Side-chain substitutions in a minibinder directed at a HicB family antitoxin

Target, a type II toxin-antitoxin system HicB family antitoxin from Ignavibacteriota: MEYLIIIEKSKTGYSAYPPDLPGVGVTGKTKKLVLALIKEAIEFHLEDIYSSGKKIPKPKNEAATVTVKIKAA

Starting design, a 92-residue minibinder: RPSRRGWRPIRINGIPDIYYRRSEDGDAPAFAFDPDSEDALDALKDAVRSDPSISDADKAELIRLIDALASSPHRSADDLDAMADLLARIAQ

In silico complex, binder last:
């Protein structure tokens, strides 16, 4: 199962969160660190949801990129 | 609930609804709480309001952050930093 992760630059380094799982977040000084931490946080959160008798939210967000040209009208 | 992989509950007025993990490097906390129902969010915020160990300023900030981070789809990096810092102060 794959959840989308949003990584943003912050004043202390980086932050990461999964849009499909509210209430989960991590911060860290490097992208590598926040990717490792967010994986662990999601796994812990899903275990907590499941142990509470709730259904695990299905991933529904995707990311894509498009190539554009910027013109001075 | 016993701690797993270094995750520990933050008990706010005795309620373990927020979990916190400090990285081995000590500067990259991770957190999780379940905002899946309005009742659970209301109970968490009421527990925050009632906790005498949390300053009034920290109560207000924590309640704001719970609301901001419970919403999907966007969580700002500033709010994520603020939550991590606040939980580190509360959790010790």
């Amino acid at each position: 199962m794959e959840y989308l992760i949003i990584i943003e630059k912050s004043k202390t380094g980086y932050s990461a969160y999964p849009p499909d799982l509210p209430g989960v977040g991590v911060t860290g000084k490097t992208k590598k660190l926040v990717l490792a931490l967010i994986k662990e946080a999601i796994e812990f959160h899903l275990e907590d949801i499941y142990s509470s008798g709730k259904k695990i939210p299905k991933p529904k967000n995707e990311a894509a990129t498009v190539t554009v040209k910027i013109k001075a009208a | 609930r016993p701690s797993r992989r270094g995750w520990r509950p933050i008990r706010i007025n005795g309620i373990p609804d927020i979990y916190y993990r400090r990285s081995e490097d000590g500067d990259a906390p991770a957190f999780a709480f379940d905002p899946d129902s309005e009742d659970a969010l209301d109970a968490l915020k009421d527990a925050v309001r009632s906790d005498p160990s949390i300053s009034d300023a920290d109560k207000a900030e924590l309640i704001r952050l719970i609301d901001a981070l419970a919403s999907s789809p966007h969580r700002s990096a500033d709010d994520l930093d603020a939550m991590a810092d606040l939980l580190a102060r509360i959790a010790q």

The site spanned the target's strands, adjoining loops and a helix. The binder's second strand and following loop made backbone hydrogen bonds to target G25 and G23. Binder R4, W7 and Y19 packed against F44 on the target helix, while binder H74, R75 and L80 met target Y17, and the binder's third helix reached target E8, S10 and T12.

All structures and outcomes were computed, and none was measured experimentally. Each variant was made from and compared with the template, the best design up to that point. Substitutions always refer to the binder.

1. I63->V scored level with the template. Neither isoleucine nor the smaller valine, in the binder's second helix, made steady contact with the target. Elsewhere, binder D36 gained a salt bridge to target K54 and binder A32 lost its packing on target H45, with no net effect. I63 was kept.

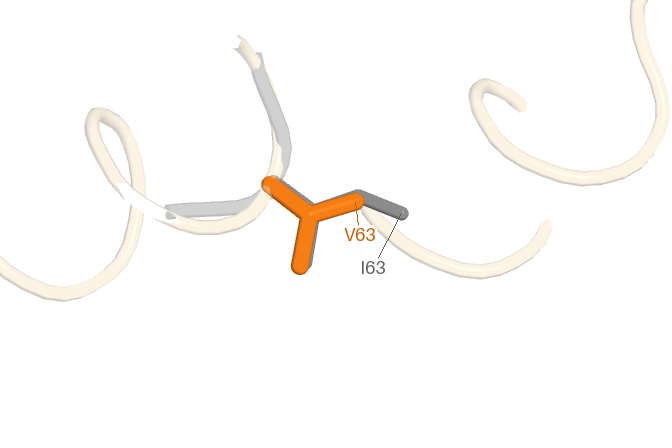
I63->V, with the old side chain gray and the new one orange; target residues, blue in the close-ups, are too distant to appear here. The close-ups each come from a single predicted structure, whose polar contacts are dashed; the text follows the consensus of the predictions, so the two can differ.

2. R4->P/L69->K was a far poorer predicted binder and was discarded. Loop residue R4 had packed on target F44 and paired with target E47, and L69, in the second helix, had made a backbone hydrogen bond to target G23. The variant could not be placed reliably on the target. Proline may have constrained the loop, or lysine may have disturbed the helix's packing, but the two effects could not be separated.

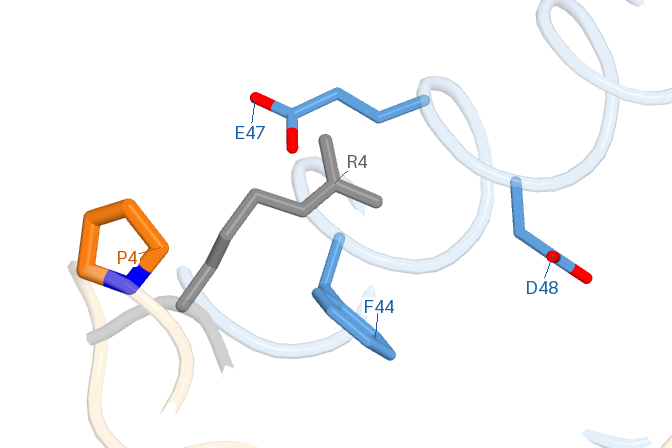
R4->P, shown with target F44, E47 and D48.

3. P35->I left predicted binding essentially unchanged. Isoleucine packed on target P22 and G23 as proline had, suggesting that this loop position did not need the rigid ring. Binder W7 and H74 gained hydrogen bonds to target E40 and E8, respectively, while the backbone bond from binder L69 to target G23 disappeared. The template stood.

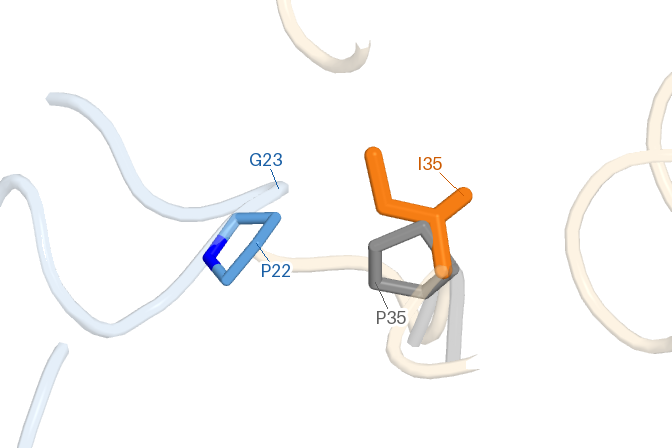
P35->I beside target P22 and G23.

4. With D36->A, the modelled interface neither improved nor deteriorated. In the template this loop aspartate only grazed target K54, and alanine did likewise, so the charge appeared dispensable. Binder A32 again lost contact with target H45. The substitution was not adopted.

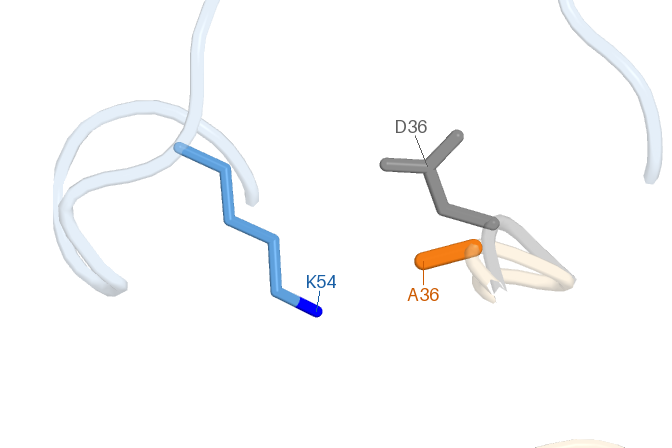
D36->A near target K54.

5. F33->I/S72->I scored far below the template and was dropped. Loop residue F33 had packed on target G23 and bonded to its backbone, whereas S72, in another loop, had only brushed target P19 and P22. No dependable binding pose remained. A β-branched residue may have upset the backbone pairing at 33, or added bulk may have crowded 72, but neither substitution was examined alone.

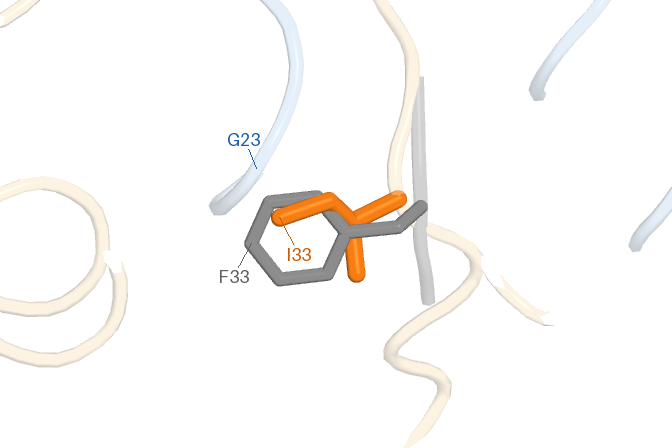
F33->I next to target G23.

6. R4->K/R5->Q performed on a par with the template in silico and was not retained. Lysine preserved the salt bridge to target E47 but lost arginine's packing on target F44. Glutamine, like R5 before it, made only marginal contact with target E40. Binder W7 gained a hydrogen bond to that glutamate, and the peripheral shifts of variant 1 recurred. This loop seemed tolerant of polar replacements.

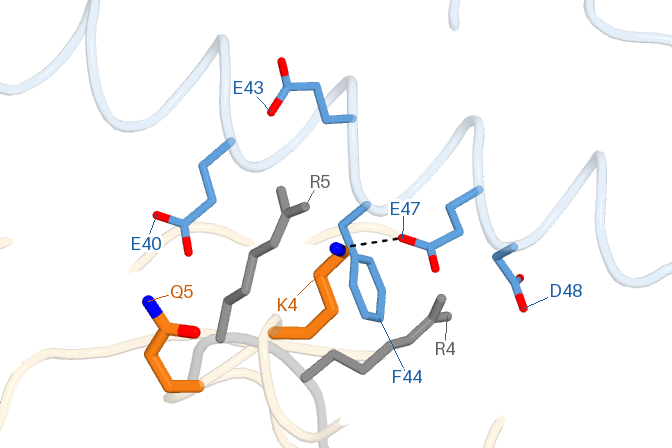
R4->K/R5->Q with target E40, E43, F44, E47 and D48.

7. D34->Q was predicted to bind about as tightly as the template. The loop aspartate's salt bridge to target K54 gave way to glutamine packing on target D48. Binder D36 paired with K54 instead, which may have compensated, and binder A32 slipped from target H45. D34 remained in the template.

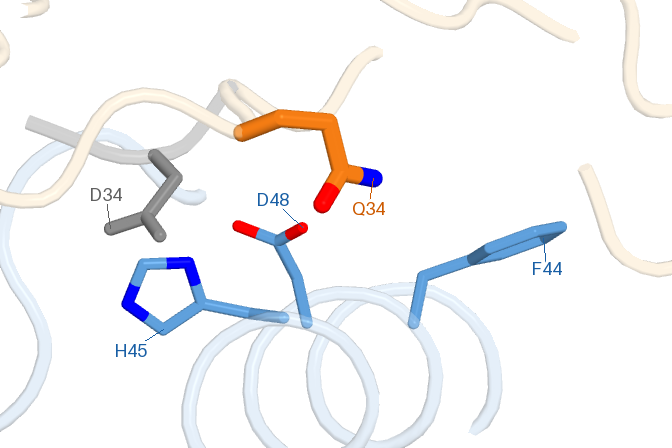
D34->Q with target F44, H45 and D48, the old binder superimposed on the new pose.

8. A77->E underperformed in silico and was set aside. In the third helix, alanine had packed on target S10 and made a backbone hydrogen bond to target E8. The glutamate variant yielded no trustworthy pose. A longer, negative side chain was plausibly ill suited to a close approach beside the acidic E8.

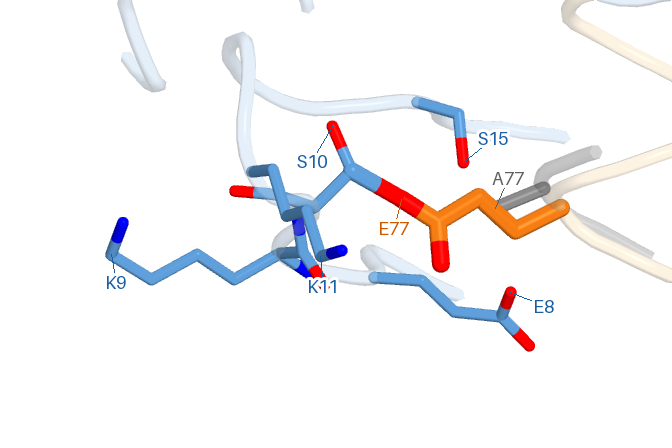
A77->E among target E8, K9, S10, K11 and S15.

9. R4->E made no appreciable difference to predicted binding and was not kept. Reversing the charge removed both the salt bridge to target E47 and the packing on target F44, with the same peripheral shifts as in variant 1. Arginine's contacts thus appeared expendable, and their loss alone was unlikely to explain variant 2.

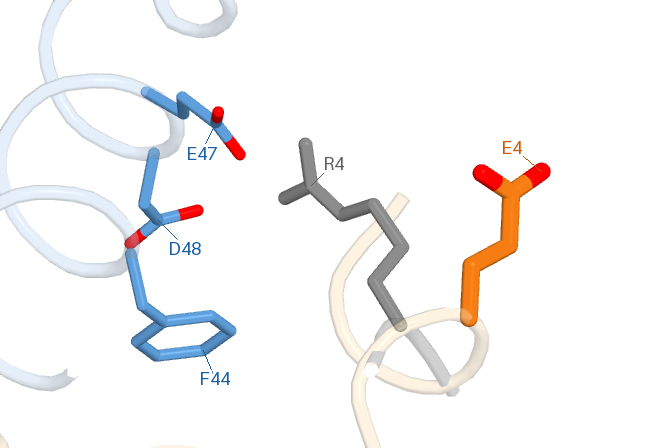
R4->E facing target F44, E47 and D48.

10. The modelled interface improved with D81->E, which became the template. From the third helix, aspartate had hydrogen-bonded only to target T12. Glutamate bonded to both S10 and T12 of the target and packed on its T27, while binder F31 gained packing on target G23. The extra methylene presumably brought the carboxylate within better reach of these hydroxyl-bearing residues.

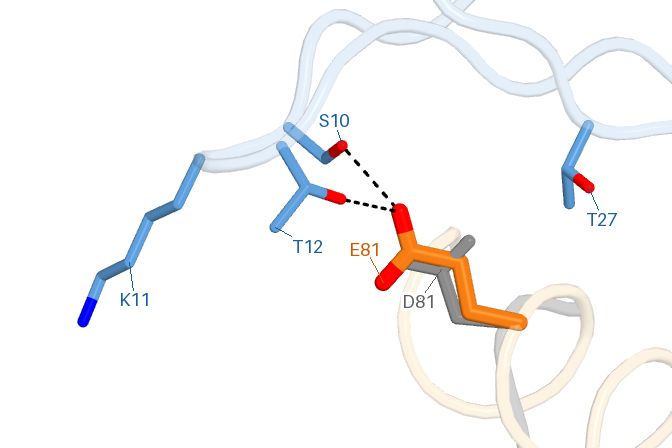
D81->E with target S10, K11, T12 and T27.

11. E81->N was predicted to bind more weakly, so glutamate stayed. The shorter, neutral asparagine hardly reached target S10, T12 or T27. Binder P29 also lost its backbone bond to target T27, and binder F31 its packing on target G23. Both short residues had now fared worse than glutamate, which pointed to the importance of length, although charge may have contributed.

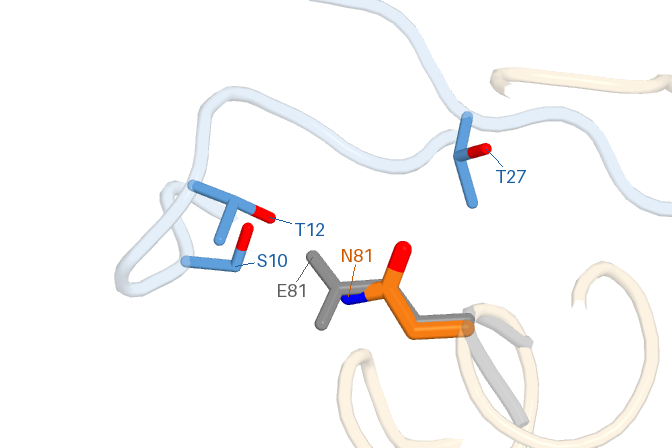
E81->N with target S10, T12 and T27.

12. P35->T/R75->P outperformed the template in silico, and both substitutions were carried forward. Threonine kept the packing on target P22 and added a hydrogen bond to its backbone, which a proline side chain cannot make. At loop position 75, proline still packed on target Y17 but gave up arginine's hydrogen bonds to target Y17, P18, P19 and L21. Binder P73 and H74 now packed on target P19, and binder L69 lost its bond to target G23. The new hydrogen bond, a stiffer and better-seated loop, or both could have accounted for the gain.

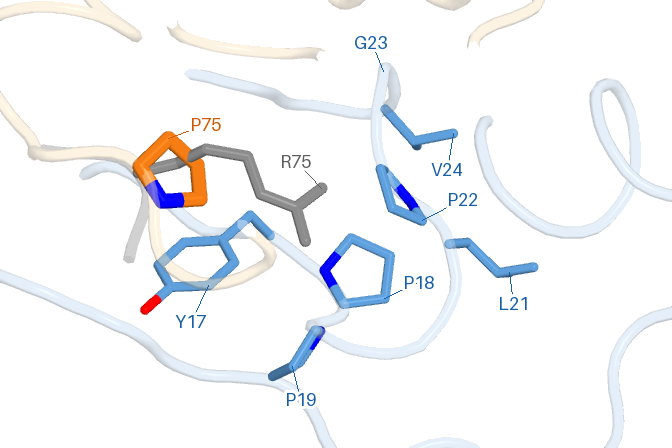
R75->P with target Y17, P18, P19, L21, P22, G23 and V24.

13. A32->S scored below the template and was not adopted. In the second strand, alanine had packed on target H45; serine hydrogen-bonded to it and packed on target F44. Binder D27 gained a salt bridge to target K29 and binder F31 packed on target V24, while binder W7 lost its packing on target E40. These mostly favorable-looking changes did not explain the decline.

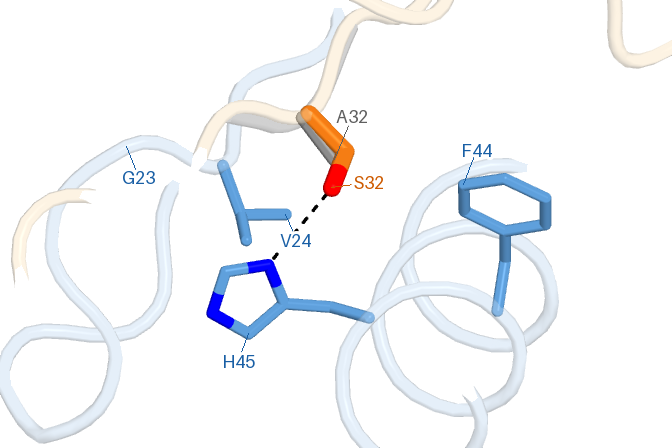
A32->S with target G23, V24, F44 and H45.

14. P29->A/D34->R was a better predicted binder and became the template. Alanine retained the second strand's backbone bond to target T27. Arginine exchanged the salt bridge with target K54 for one with target D48, packed on target I49 and hydrogen-bonded to target S52, despite lying near the like-charged K54. Binder D27 gained a backbone bond and packing with target K29, and binder R21 shifted its packing from target E40 to L37. Arginine's reach along the helix and a more regular strand without proline were both plausible causes, but neither was isolated.

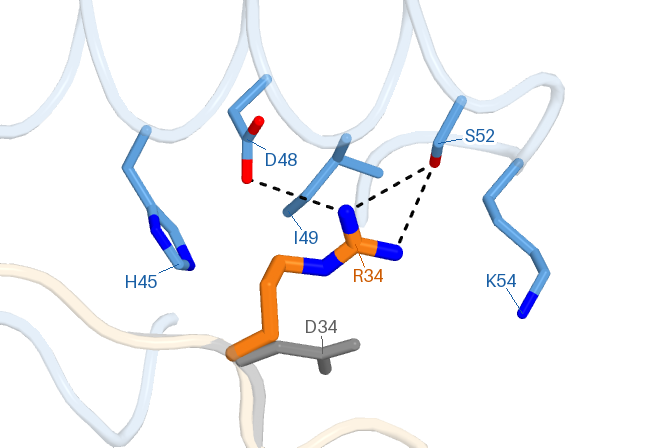
D34->R with target H45, D48, I49, S52 and K54.

15. S3->L had no discernible effect on the modelled interface. Neither residue made lasting contact with the target from this N-terminal loop, so the added hydrophobic surface apparently found no partner. Serine was retained.

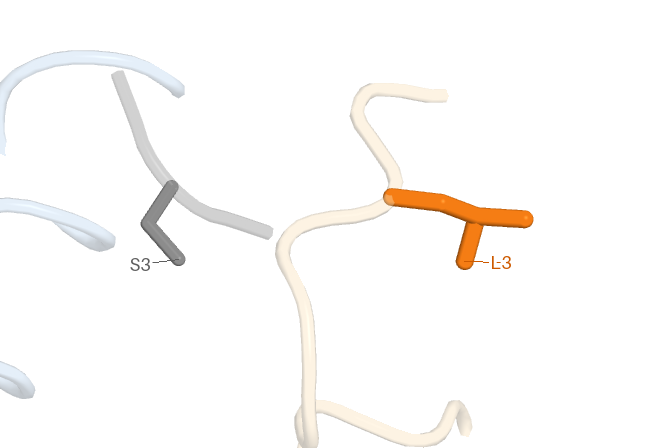
S3->L, with the old binder superimposed on the new pose and no target residue near enough to show.

16. A32->S, made on the template that now carried A29 and R34, was predicted to bind more tightly and was kept. As in variant 13, serine replaced packing on target H45 with a hydrogen bond and packed on target F44, and binder F31 gained contact with target V24. This time binder R34 also packed on target D48 and bonded to its backbone. The two templates differed only at 29 and 34, so serine's value appeared to depend on one or both, perhaps because it helped to seat the arginine.

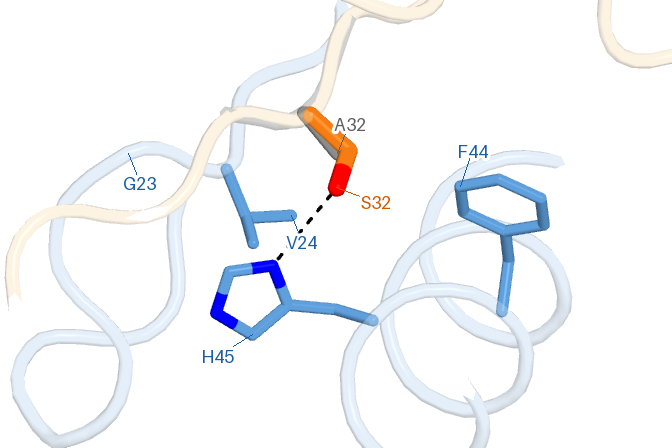
A32->S with target G23, V24, F44 and H45.

17. R5->P scored about the same as the template and was not carried forward. Neither arginine nor proline engaged the target steadily from this loop position. Neighboring binder R4 gained a salt bridge to target E47, and the lack of benefit agreed with variant 9.

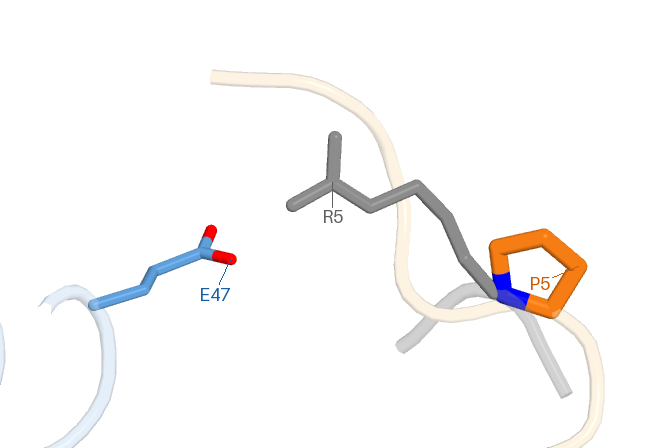
R5->P near target E47.

18. Predicted binding was again unaltered with P9->A/I63->V, and the template stood. Position 9, in a loop, and position 63, in the second helix, had no persistent target contacts before or after substitution, which probably accounted for their indifference.

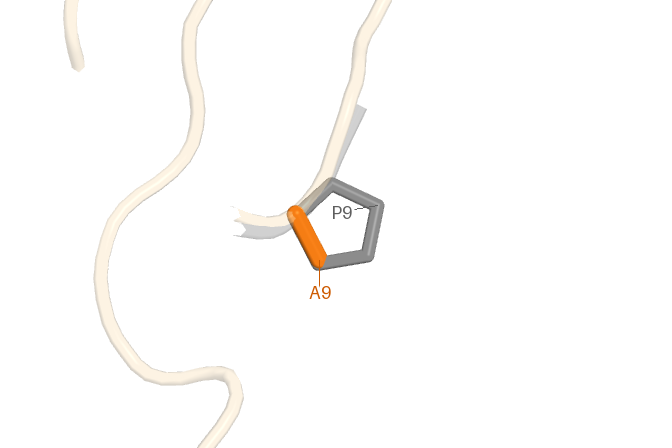
P9->A, with no target residue close enough to be drawn.

The best design overall was variant 16, which carried P29->A/A32->S/D34->R/P35->T/R75->P/D81->E. It scored far above the starting design, and its interface was predicted with confidence.

Final design: RPSRRGWRPIRINGIPDIYYRRSEDGDAAAFSFRTDSEDALDALKDAVRSDPSISDADKAELIRLIDALASSPHPSADDLEAMADLLARIAQ

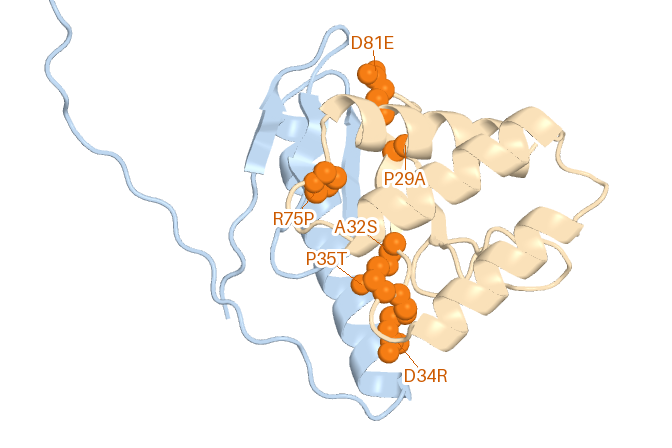
The final complex, with the target pale blue, the binder pale orange and side chains that differ from the start as orange spheres.

The predictions favored a binder that paired its backbone, through positions 27, 29, 31 and 33, with target K29, T27, G25 and G23. The best design held phenylalanines at 31 and 33 over the target's glycines and covered target F44 with W7 and Y19, although these aromatic residues were never varied alone. Toward the target helix, the favored combination was a long, positive arginine at 34, reaching target D48, I49 and S52, with alanine at 29. Only in that setting did a serine at 32, bonded to target H45, help. Threonine at 35, bonded to target P22, and proline at 75, packed on target Y17, were likewise favored as a pair. In the third helix, the predictions preferred small alanine at 77 beside target E8 and long, acidic glutamate at 81 toward target T12.

They disfavored glutamate at 77, short side chains at 81, and the pairs R4->P/L69->K and F33->I/S72->I. The other substitutions tried at binder positions 3 to 5, 9, 36 and 63, which lay at the margin of the interface or away from it, offered no predicted gain.